The target is the Cupin type-1 domain of Germin-like protein 3-8 from Oryza sativa subsp. japonica.

Target sequence: AGLAVASDTDNRFGFNVTAANAETFPGLNTLGVSIGRVDLAPGGVNPLHSHPRATELIHVVAGRVLAGFVSTAGEFYSKVLGEGETFVVPRGMIHFQYNVGGVAAQVITAFNSQMPGVVAAGSTLFGSDPEIPDAVLAKSFQVDAKIIK

Starting minibinder sequence: QSPYQQMMAMIINVMSLVRKSIAKIDESGDDSAEAKLHKRALQMFLKFLERELAIVRAMYEAEQAANQ

Predicted structure:
Amino acid sequence: AGLAVASDTDNRFGFNVTAANAETFPGLNTLGVSIGRVDLAPGGVNPLHSHPRATELIHVVAGRVLAGFVSTAGEFYSKVLGEGETFVVPRGMIHFQYNVGGVAAQVITAFNSQMPGVVAAGSTLFGSDPEIPDAVLAKSFQVDAKIIK
Amino acid sequence: QSPYQQMMAMIINVMSLVRKSIAKIDESGDDSAEAKLHKRALQMFLKFLERELAIVRAMYEAEQAANQ
Repeated sequence: AGLAVASDTDNRFGFNVTAANAETFPGLNTLGVSIGRVDLAPGGVNPLHSHPRATELIHVVAGRVLAGFVSTAGEFYSKVLGEGETFVVPRGMIHFQYNVGGVAAQVITAFNSQMPGVVAAGSTLFGSDPEIPDAVLAKSFQVDAKIIK
Repeated sequence: QSPYQQMMAMIINVMSLVRKSIAKIDESGDDSAEAKLHKRALQMFLKFLERELAIVRAMYEAEQAANQ
């Protein structure tokens, strides 16, 4: 397990994340760094999100990935990253990774925080473990519970 | 304001920025393989965002109907 093993990407977005932060690897507590792995099926996306407590370095190990972020000035920066390439997402910027290649992509992410946090518009509400109860989501968004699933 | 309205606004804003990025590549005159790949990747992402916008709009409309 850990970062050496690909995570299951058979889901709506075609992606999954394995985090090594202060919660999952307590030895990092107080050290101000963490690392993660993102696995992306072809056409998979780590959808729009931000890390409120960290800058992120995105490094592609395998595949071809479009990475991008929106700055506080409202400017959009993006690049297609191949194997061995790195992209910087400043602290708190809304960003994404999107697999534009025909094979599974493997991305390593490094953070200047032991606990970067995540703020995501849709994926954490509908894909959390344990799940937010369907009745809460349906009432909160005024939609049929079947649509949420 | 509805969370769906905020999500739609964010998606629309990002779509606008992606279109501007594609236009900058076209205006640069850069015909390299790297530039062509970047433009294609942005076009693929734009189509993804269009699909996400349609999903969020449907959720918003269902919310509005439920509040009648």

All structures and outcomes described here are computed predictions, not experimental measurements.

The first candidate applies p.Leu17Ile + p.Phe45Trp to the starting binder, the initial baseline. Binder Leu17 rests on target Val70 and Phe76, and binder Phe45 on target Leu66, Phe96 and Tyr98. With these edits, the binder is predicted to bind less avidly, so neither is kept. No reliable pose emerges. The larger indole may crowd its site, or the β-branched isoleucine may fit the first helix poorly.

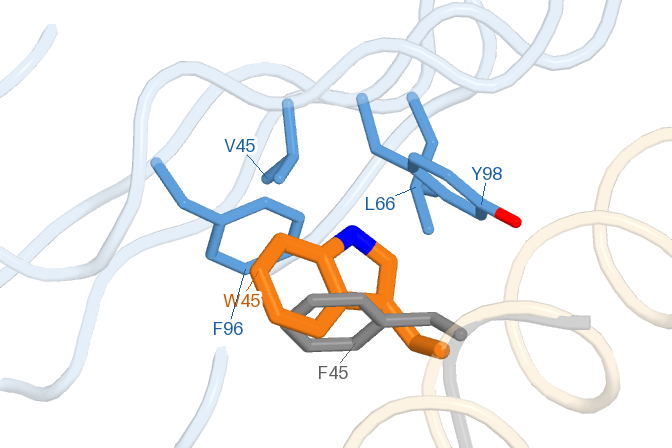
The p.Phe45Trp edit is overlaid on the baseline pose, with the old side chain gray, the new one orange, and target Val45, Leu66, Phe96 and Tyr98 blue. In every panel, a dashed line is a polar contact in that particular model; a bond that most other predictions lack is treated as absent in the text.

In p.Ser21Asn + p.His38Arg, the replaced serine touches target Phe76, while the histidine hydrogen-bonds to target Ser78 and lies against Val80. The variant is modelled as a worse binder than the baseline and is dropped. Its placement is uncertain, but arginine may be too long to reproduce the histidine's hydrogen bond.

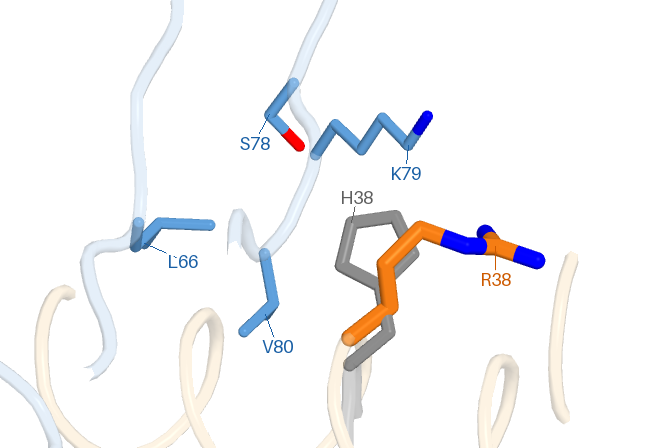
The p.His38Arg edit is overlaid on the baseline pose beside target Ser78, Lys79 and Val80.

The single edit p.Phe45Val removes the second-helix ring that meets target Leu66, Phe96 and Tyr98. The predicted interface is less stable, and the baseline stands. The new contacts are unresolved, though valine is probably too short to reach across this hydrophobic patch on the target's strands.

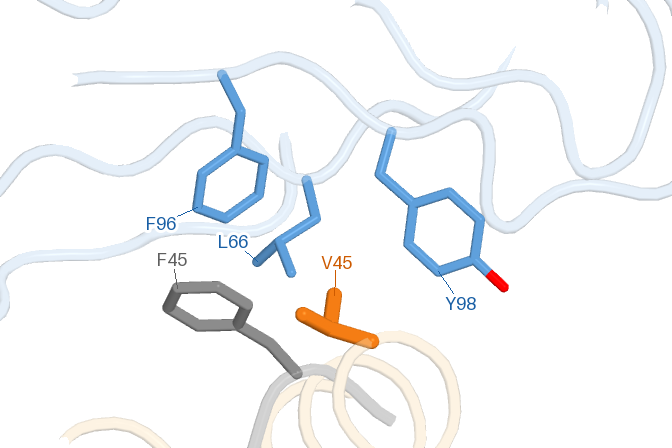
The p.Phe45Val edit is shown with target Leu66, Phe96 and Tyr98.

Candidate p.Ala41Val + p.Phe45Arg changes that same ring and an alanine lying against target Leu66 and Val100. The binder is expected to hold the target less tightly, and both edits are discarded. No dependable pose results. Burying a charge is likely costly, and valine may need more room than alanine leaves.

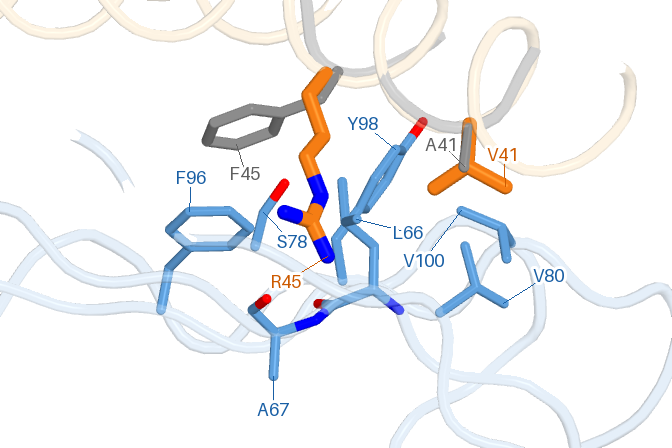
The p.Ala41Val + p.Phe45Arg edits are overlaid on the baseline pose near target Leu66, Phe96, Tyr98 and Val100.

In p.Phe45Arg + p.Glu63Asp, the ring is replaced along with a glutamate that only grazes target Ser140 and Phe141. This variant is computed to be a worse binder than the baseline and is set aside. It cannot be placed reliably. Because the glutamate is peripheral, the arginine is the likelier cause, though the pairing cannot establish that.

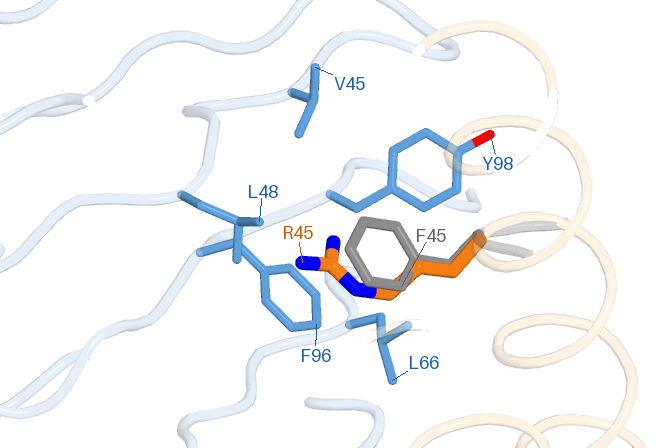
The p.Phe45Arg edit is overlaid on the baseline pose among target Leu48, Leu66, Phe96 and Tyr98.

Candidate p.Leu42Tyr + p.Glu52Asp alters a leucine seated on target Leu66 and Phe76 and a glutamate salt-bridged to target Arg12. The modelled interface is less stable, so the baseline is unchanged. With no settled pose, the reasons are tentative: tyrosine may be too bulky, and aspartate, one methylene shorter, may fall short of the arginine.

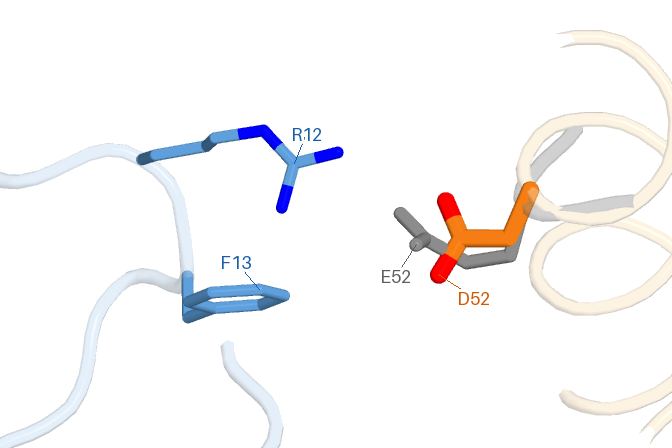
The p.Glu52Asp edit is overlaid on the baseline pose beside target Arg12 and Phe13.

The edit p.Met44Val replaces a methionine lying across target Tyr98 and Val100. With it, the binder is predicted to bind less avidly, and methionine stays. The bound arrangement is unclear. Valine probably lacks the reach and flexibility to cover both residues, and it is also less favorable in a helix.

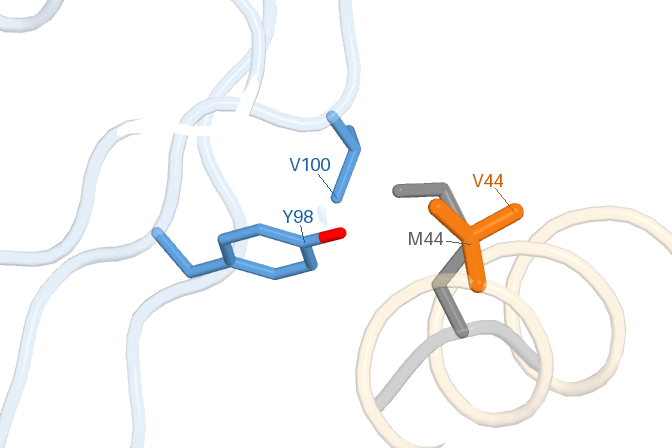
The p.Met44Val edit is shown with target Tyr98 and Val100.

Candidate p.Phe45Tyr + p.Glu52Phe changes the ring facing target Leu66, Phe96 and Tyr98, and the acidic partner of target Arg12. It is a worse predicted binder than the baseline and is not retained. No trustworthy pose is available. Phenylalanine cannot form the salt bridge, and the tyrosine hydroxyl may be buried without a partner.

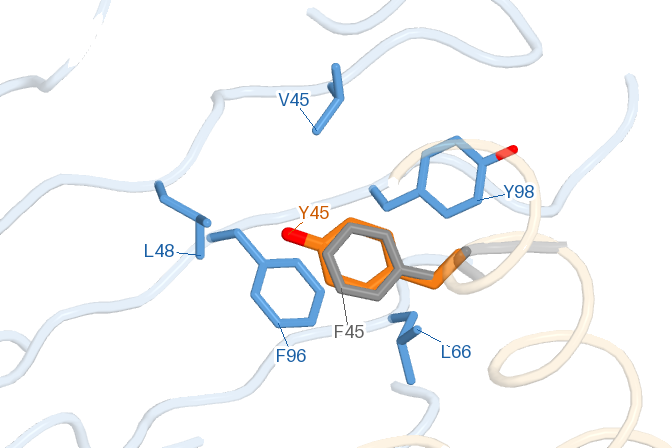
The p.Phe45Tyr edit is overlaid on the baseline pose among target Leu66, Phe96 and Tyr98.

The edits p.His38Leu + p.Glu52Gln act on two polar links, the hydrogen bond to target Ser78 and the salt bridge to target Arg12. The interface is expected to be less stable, and the baseline holds. The geometry is unresolved, but leucine's side chain cannot hydrogen-bond and glutamine is uncharged, so either could contribute.

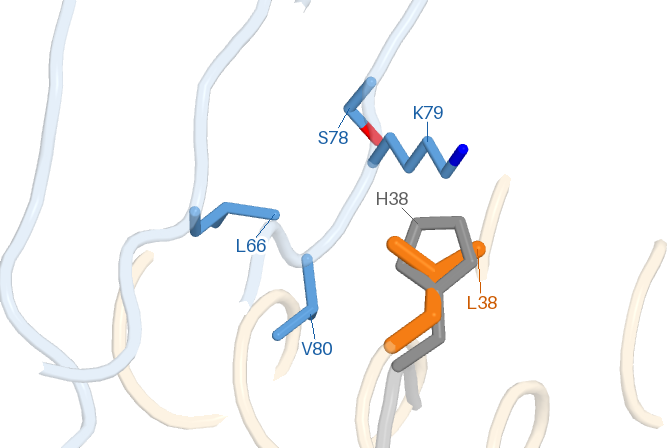
The p.His38Leu edit is overlaid on the baseline pose beside target Ser78, Lys79 and Val80.

In p.Phe48Leu + p.Glu52Gln, the original phenylalanine touches target Val45 and the glutamate pairs with target Arg12. The binder is modelled as binding less avidly, and neither edit is adopted. It takes no clear position on the target. A smaller hydrophobic surface, the missing charge or both may be responsible.

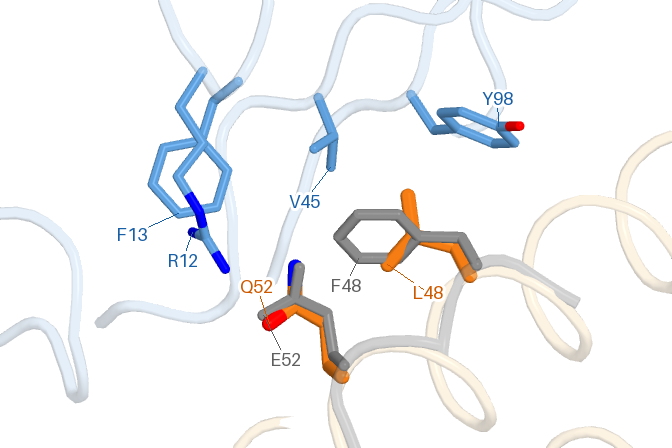
The p.Phe48Leu + p.Glu52Gln edits are overlaid on the baseline pose near target Arg12, Phe13, Val45 and Tyr98.

The edit p.Phe45Asp puts a short acid in place of the ring contacting target Leu66, Phe96 and Tyr98. The variant is predicted to be a worse binder than the baseline and is rejected. Its contacts cannot be assigned, but a carboxylate would probably shed water at a cost here while filling little of the vacated space.

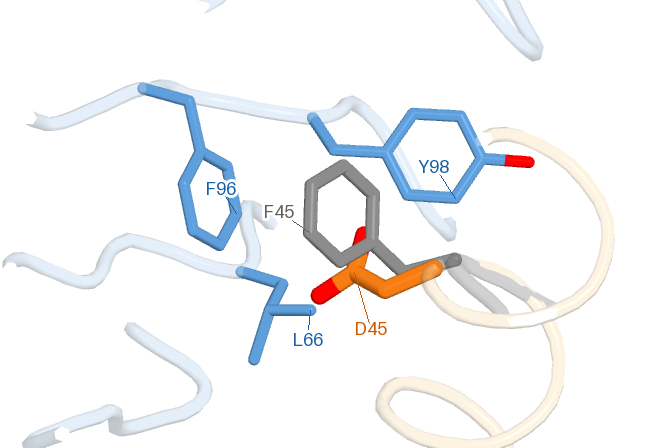
The p.Phe45Asp edit is overlaid on the baseline pose with target Leu66, Phe96 and Tyr98.

Candidate p.Leu37Val + p.Phe45Val changes the same ring and a leucine that leans on target Arg64 and Val80. The computed interface is less stable, and the starting design remains the baseline. No firm pose is found. Since p.Phe45Val is unfavorable alone, this result says little about binder position 37.

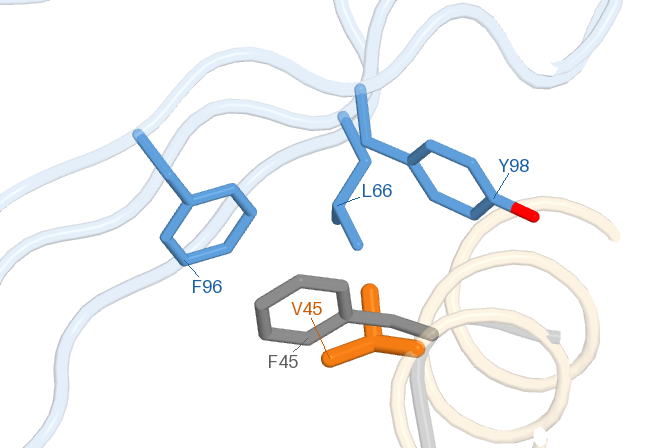
The p.Phe45Val edit is overlaid on the baseline pose against target Leu66, Phe96 and Tyr98.

Candidate p.Met7Ala + p.Ile11Leu changes two first-helix residues that have no consistent contact with the target. With these edits, the binder is predicted to bind far more avidly, and it becomes the baseline. The pose shifts: binder Ala7 and Tyr4 now meet target Phe126, and binder Leu11 meets target Gly122. The small alanine may let the helix approach more closely, while leucine may suit the helix better than isoleucine. Neither edit can be credited alone.

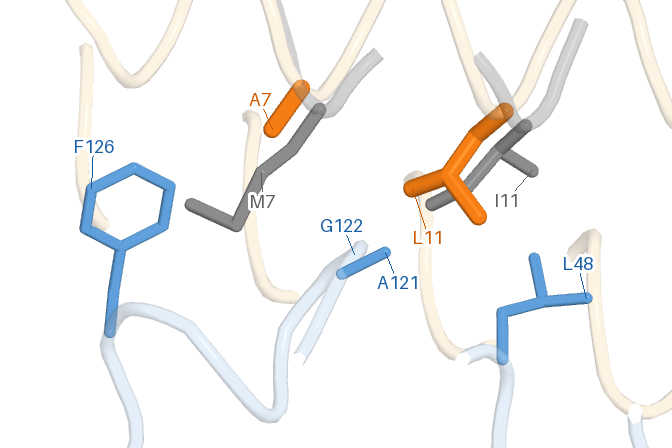
The p.Met7Ala + p.Ile11Leu edits are shown with target Leu48, Ala121, Gly122 and Phe126.

The edit p.Met59Lys replaces a second-helix methionine that touches target Phe126 in the new baseline. The variant is modelled as a better binder and is carried forward. Binder Lys59 makes no lasting target contact, while binder Ala7 gains one with target Gly122. The contacts do not fully explain the gain, though a lysine turned toward solvent may let the first helix settle against this loop.

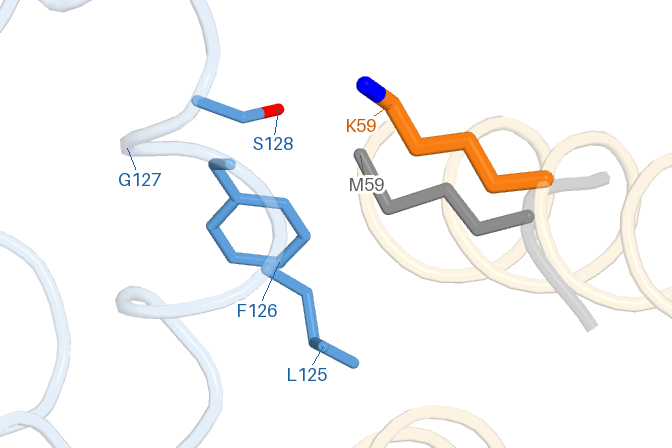
The p.Met59Lys edit is shown with target Leu125, Phe126, Gly127 and Ser128.

Candidate p.Ser21Glu + p.His38Arg changes the serine against target Phe76 and the histidine that engages target Ser78 and Val80. The predicted interface is much less stable, and both edits are dropped. No reliable pose remains. Glutamate may place a charge against an aromatic surface, and arginine may again miss the hydrogen bond, but their effects cannot be separated.

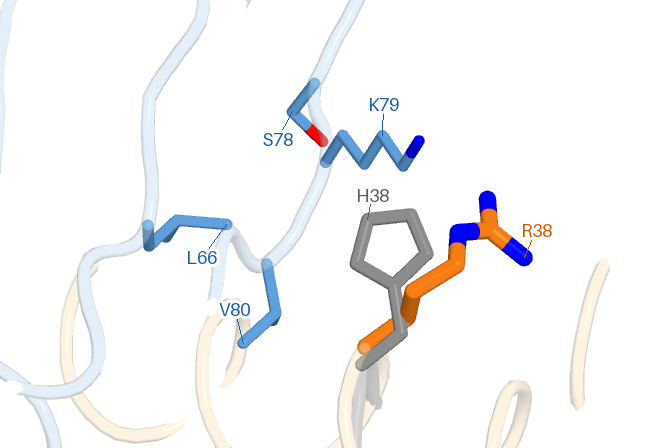
The p.His38Arg edit is overlaid on the baseline pose near target Leu66, Ser78 and Val80.

In p.Tyr4Val + p.Ala7Lys, the tyrosine has no persistent target contact in the current baseline, and the alanine sits against target Gly122. The binder is expected to bind far less avidly, so the baseline is kept. Its placement is uncertain. A long, charged lysine plausibly cannot fit where a methyl group meets the loop, although the valine may also contribute.

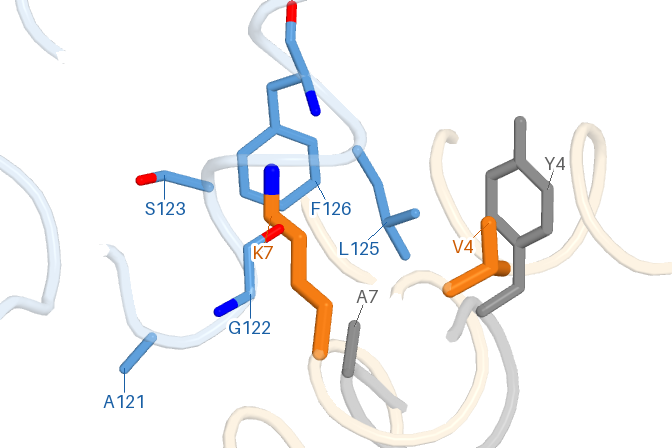
The p.Tyr4Val + p.Ala7Lys edits are overlaid on the baseline pose beside target Ala121, Gly122 and Phe126.

Candidate p.Ala41Ile + p.Phe45Val replaces the alanine on target Leu66 and Val100 and the ring on target Leu66, Phe96 and Tyr98. It is computed to be a far worse binder than the baseline and is discarded. The new contacts are unresolved. Extra bulk one helical turn away apparently cannot make up for the missing ring, and may itself hold the helix off the strands.

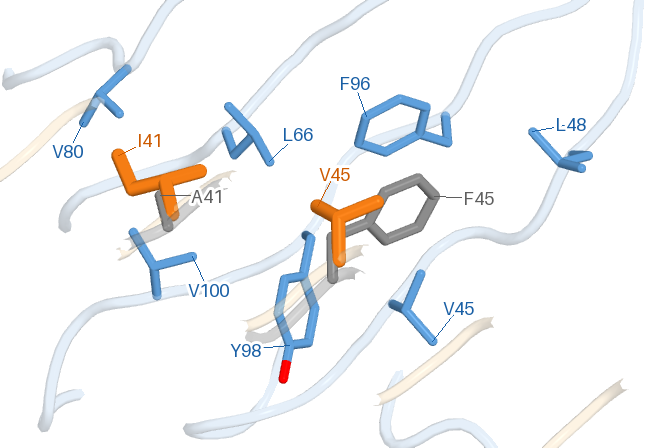
The p.Ala41Ile + p.Phe45Val edits are overlaid on the baseline pose among target Leu66, Phe96, Tyr98 and Val100.

In p.Tyr4Ile + p.Phe48Tyr, the replaced tyrosine lacks a regular target partner, while the phenylalanine touches target Phe13 and Val45. The modelled interface is more stable, and both edits are kept. Binder Ile4 likewise makes no consistent contact. Binder Tyr48 retains target Val45 and exchanges Phe13 for Tyr98. The ring may sit better at the edge of the hydrophobic patch, where a hydroxyl could stay solvated, but its effect is not isolated from that of the isoleucine.

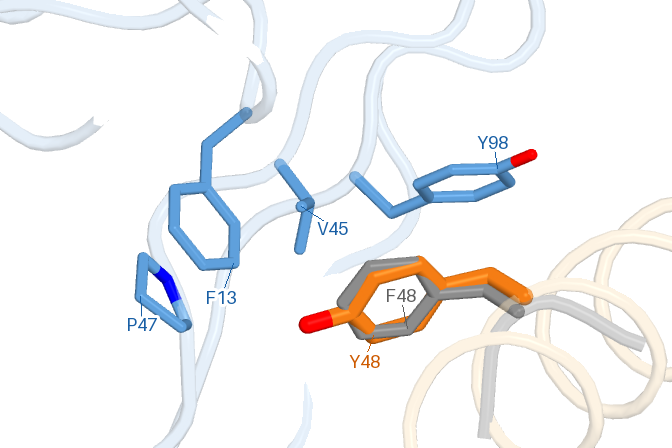
The p.Phe48Tyr edit is shown with target Phe13, Val45, Pro47 and Tyr98.

This last candidate is the best design overall, carrying p.Tyr4Ile + p.Met7Ala + p.Ile11Leu + p.Phe48Tyr + p.Met59Lys. It is predicted to bind far better than the start, and its interface is modelled with confidence.

Final sequence: QSPIQQAMAMLINVMSLVRKSIAKIDESGDDSAEAKLHKRALQMFLKYLERELAIVRAKYEAEQAANQ

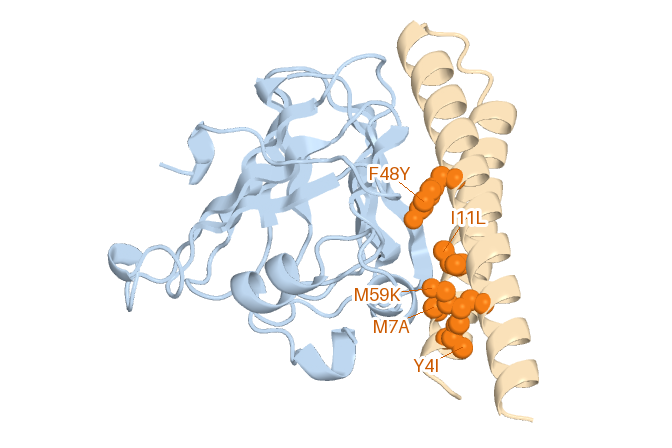
The final complex is shown with the target pale blue, the binder pale orange and the side chains that differ from the start as orange spheres.

Against this target, the predictions favor a hydrophobic face on the binder's second helix, laid across the target's strands. Binder Phe45 lies at its center, on target Leu66, Phe96 and Tyr98, supported by binder Leu37, a small Ala41, Leu42 and a long Met44. An aromatic residue at binder position 48, tyrosine in the best design, covers target Val45 and Tyr98. Two polar links flank this face: binder His38 hydrogen-bonds to the side chain and backbone of target Ser78, and binder Glu52 pairs with target Arg12. Every candidate that alters either link fares worse, though always alongside another edit.

On the first helix, the predictions favor binder Leu17, Val18 and Ser21 around target Phe76, with binder Met10 on target Ile94 and binder Val14 on target Leu48. They also favor a small residue at binder position 7, facing target Gly122, together with leucine at position 11, and they prefer lysine to methionine at position 59 of the second helix. The clearest things to avoid are valine or aspartate at binder position 45 and valine at 44. Paired edits also argue, less directly, against other replacements for binder Phe45, added bulk at positions 7, 21, 41 and 42, and the loss of either polar link.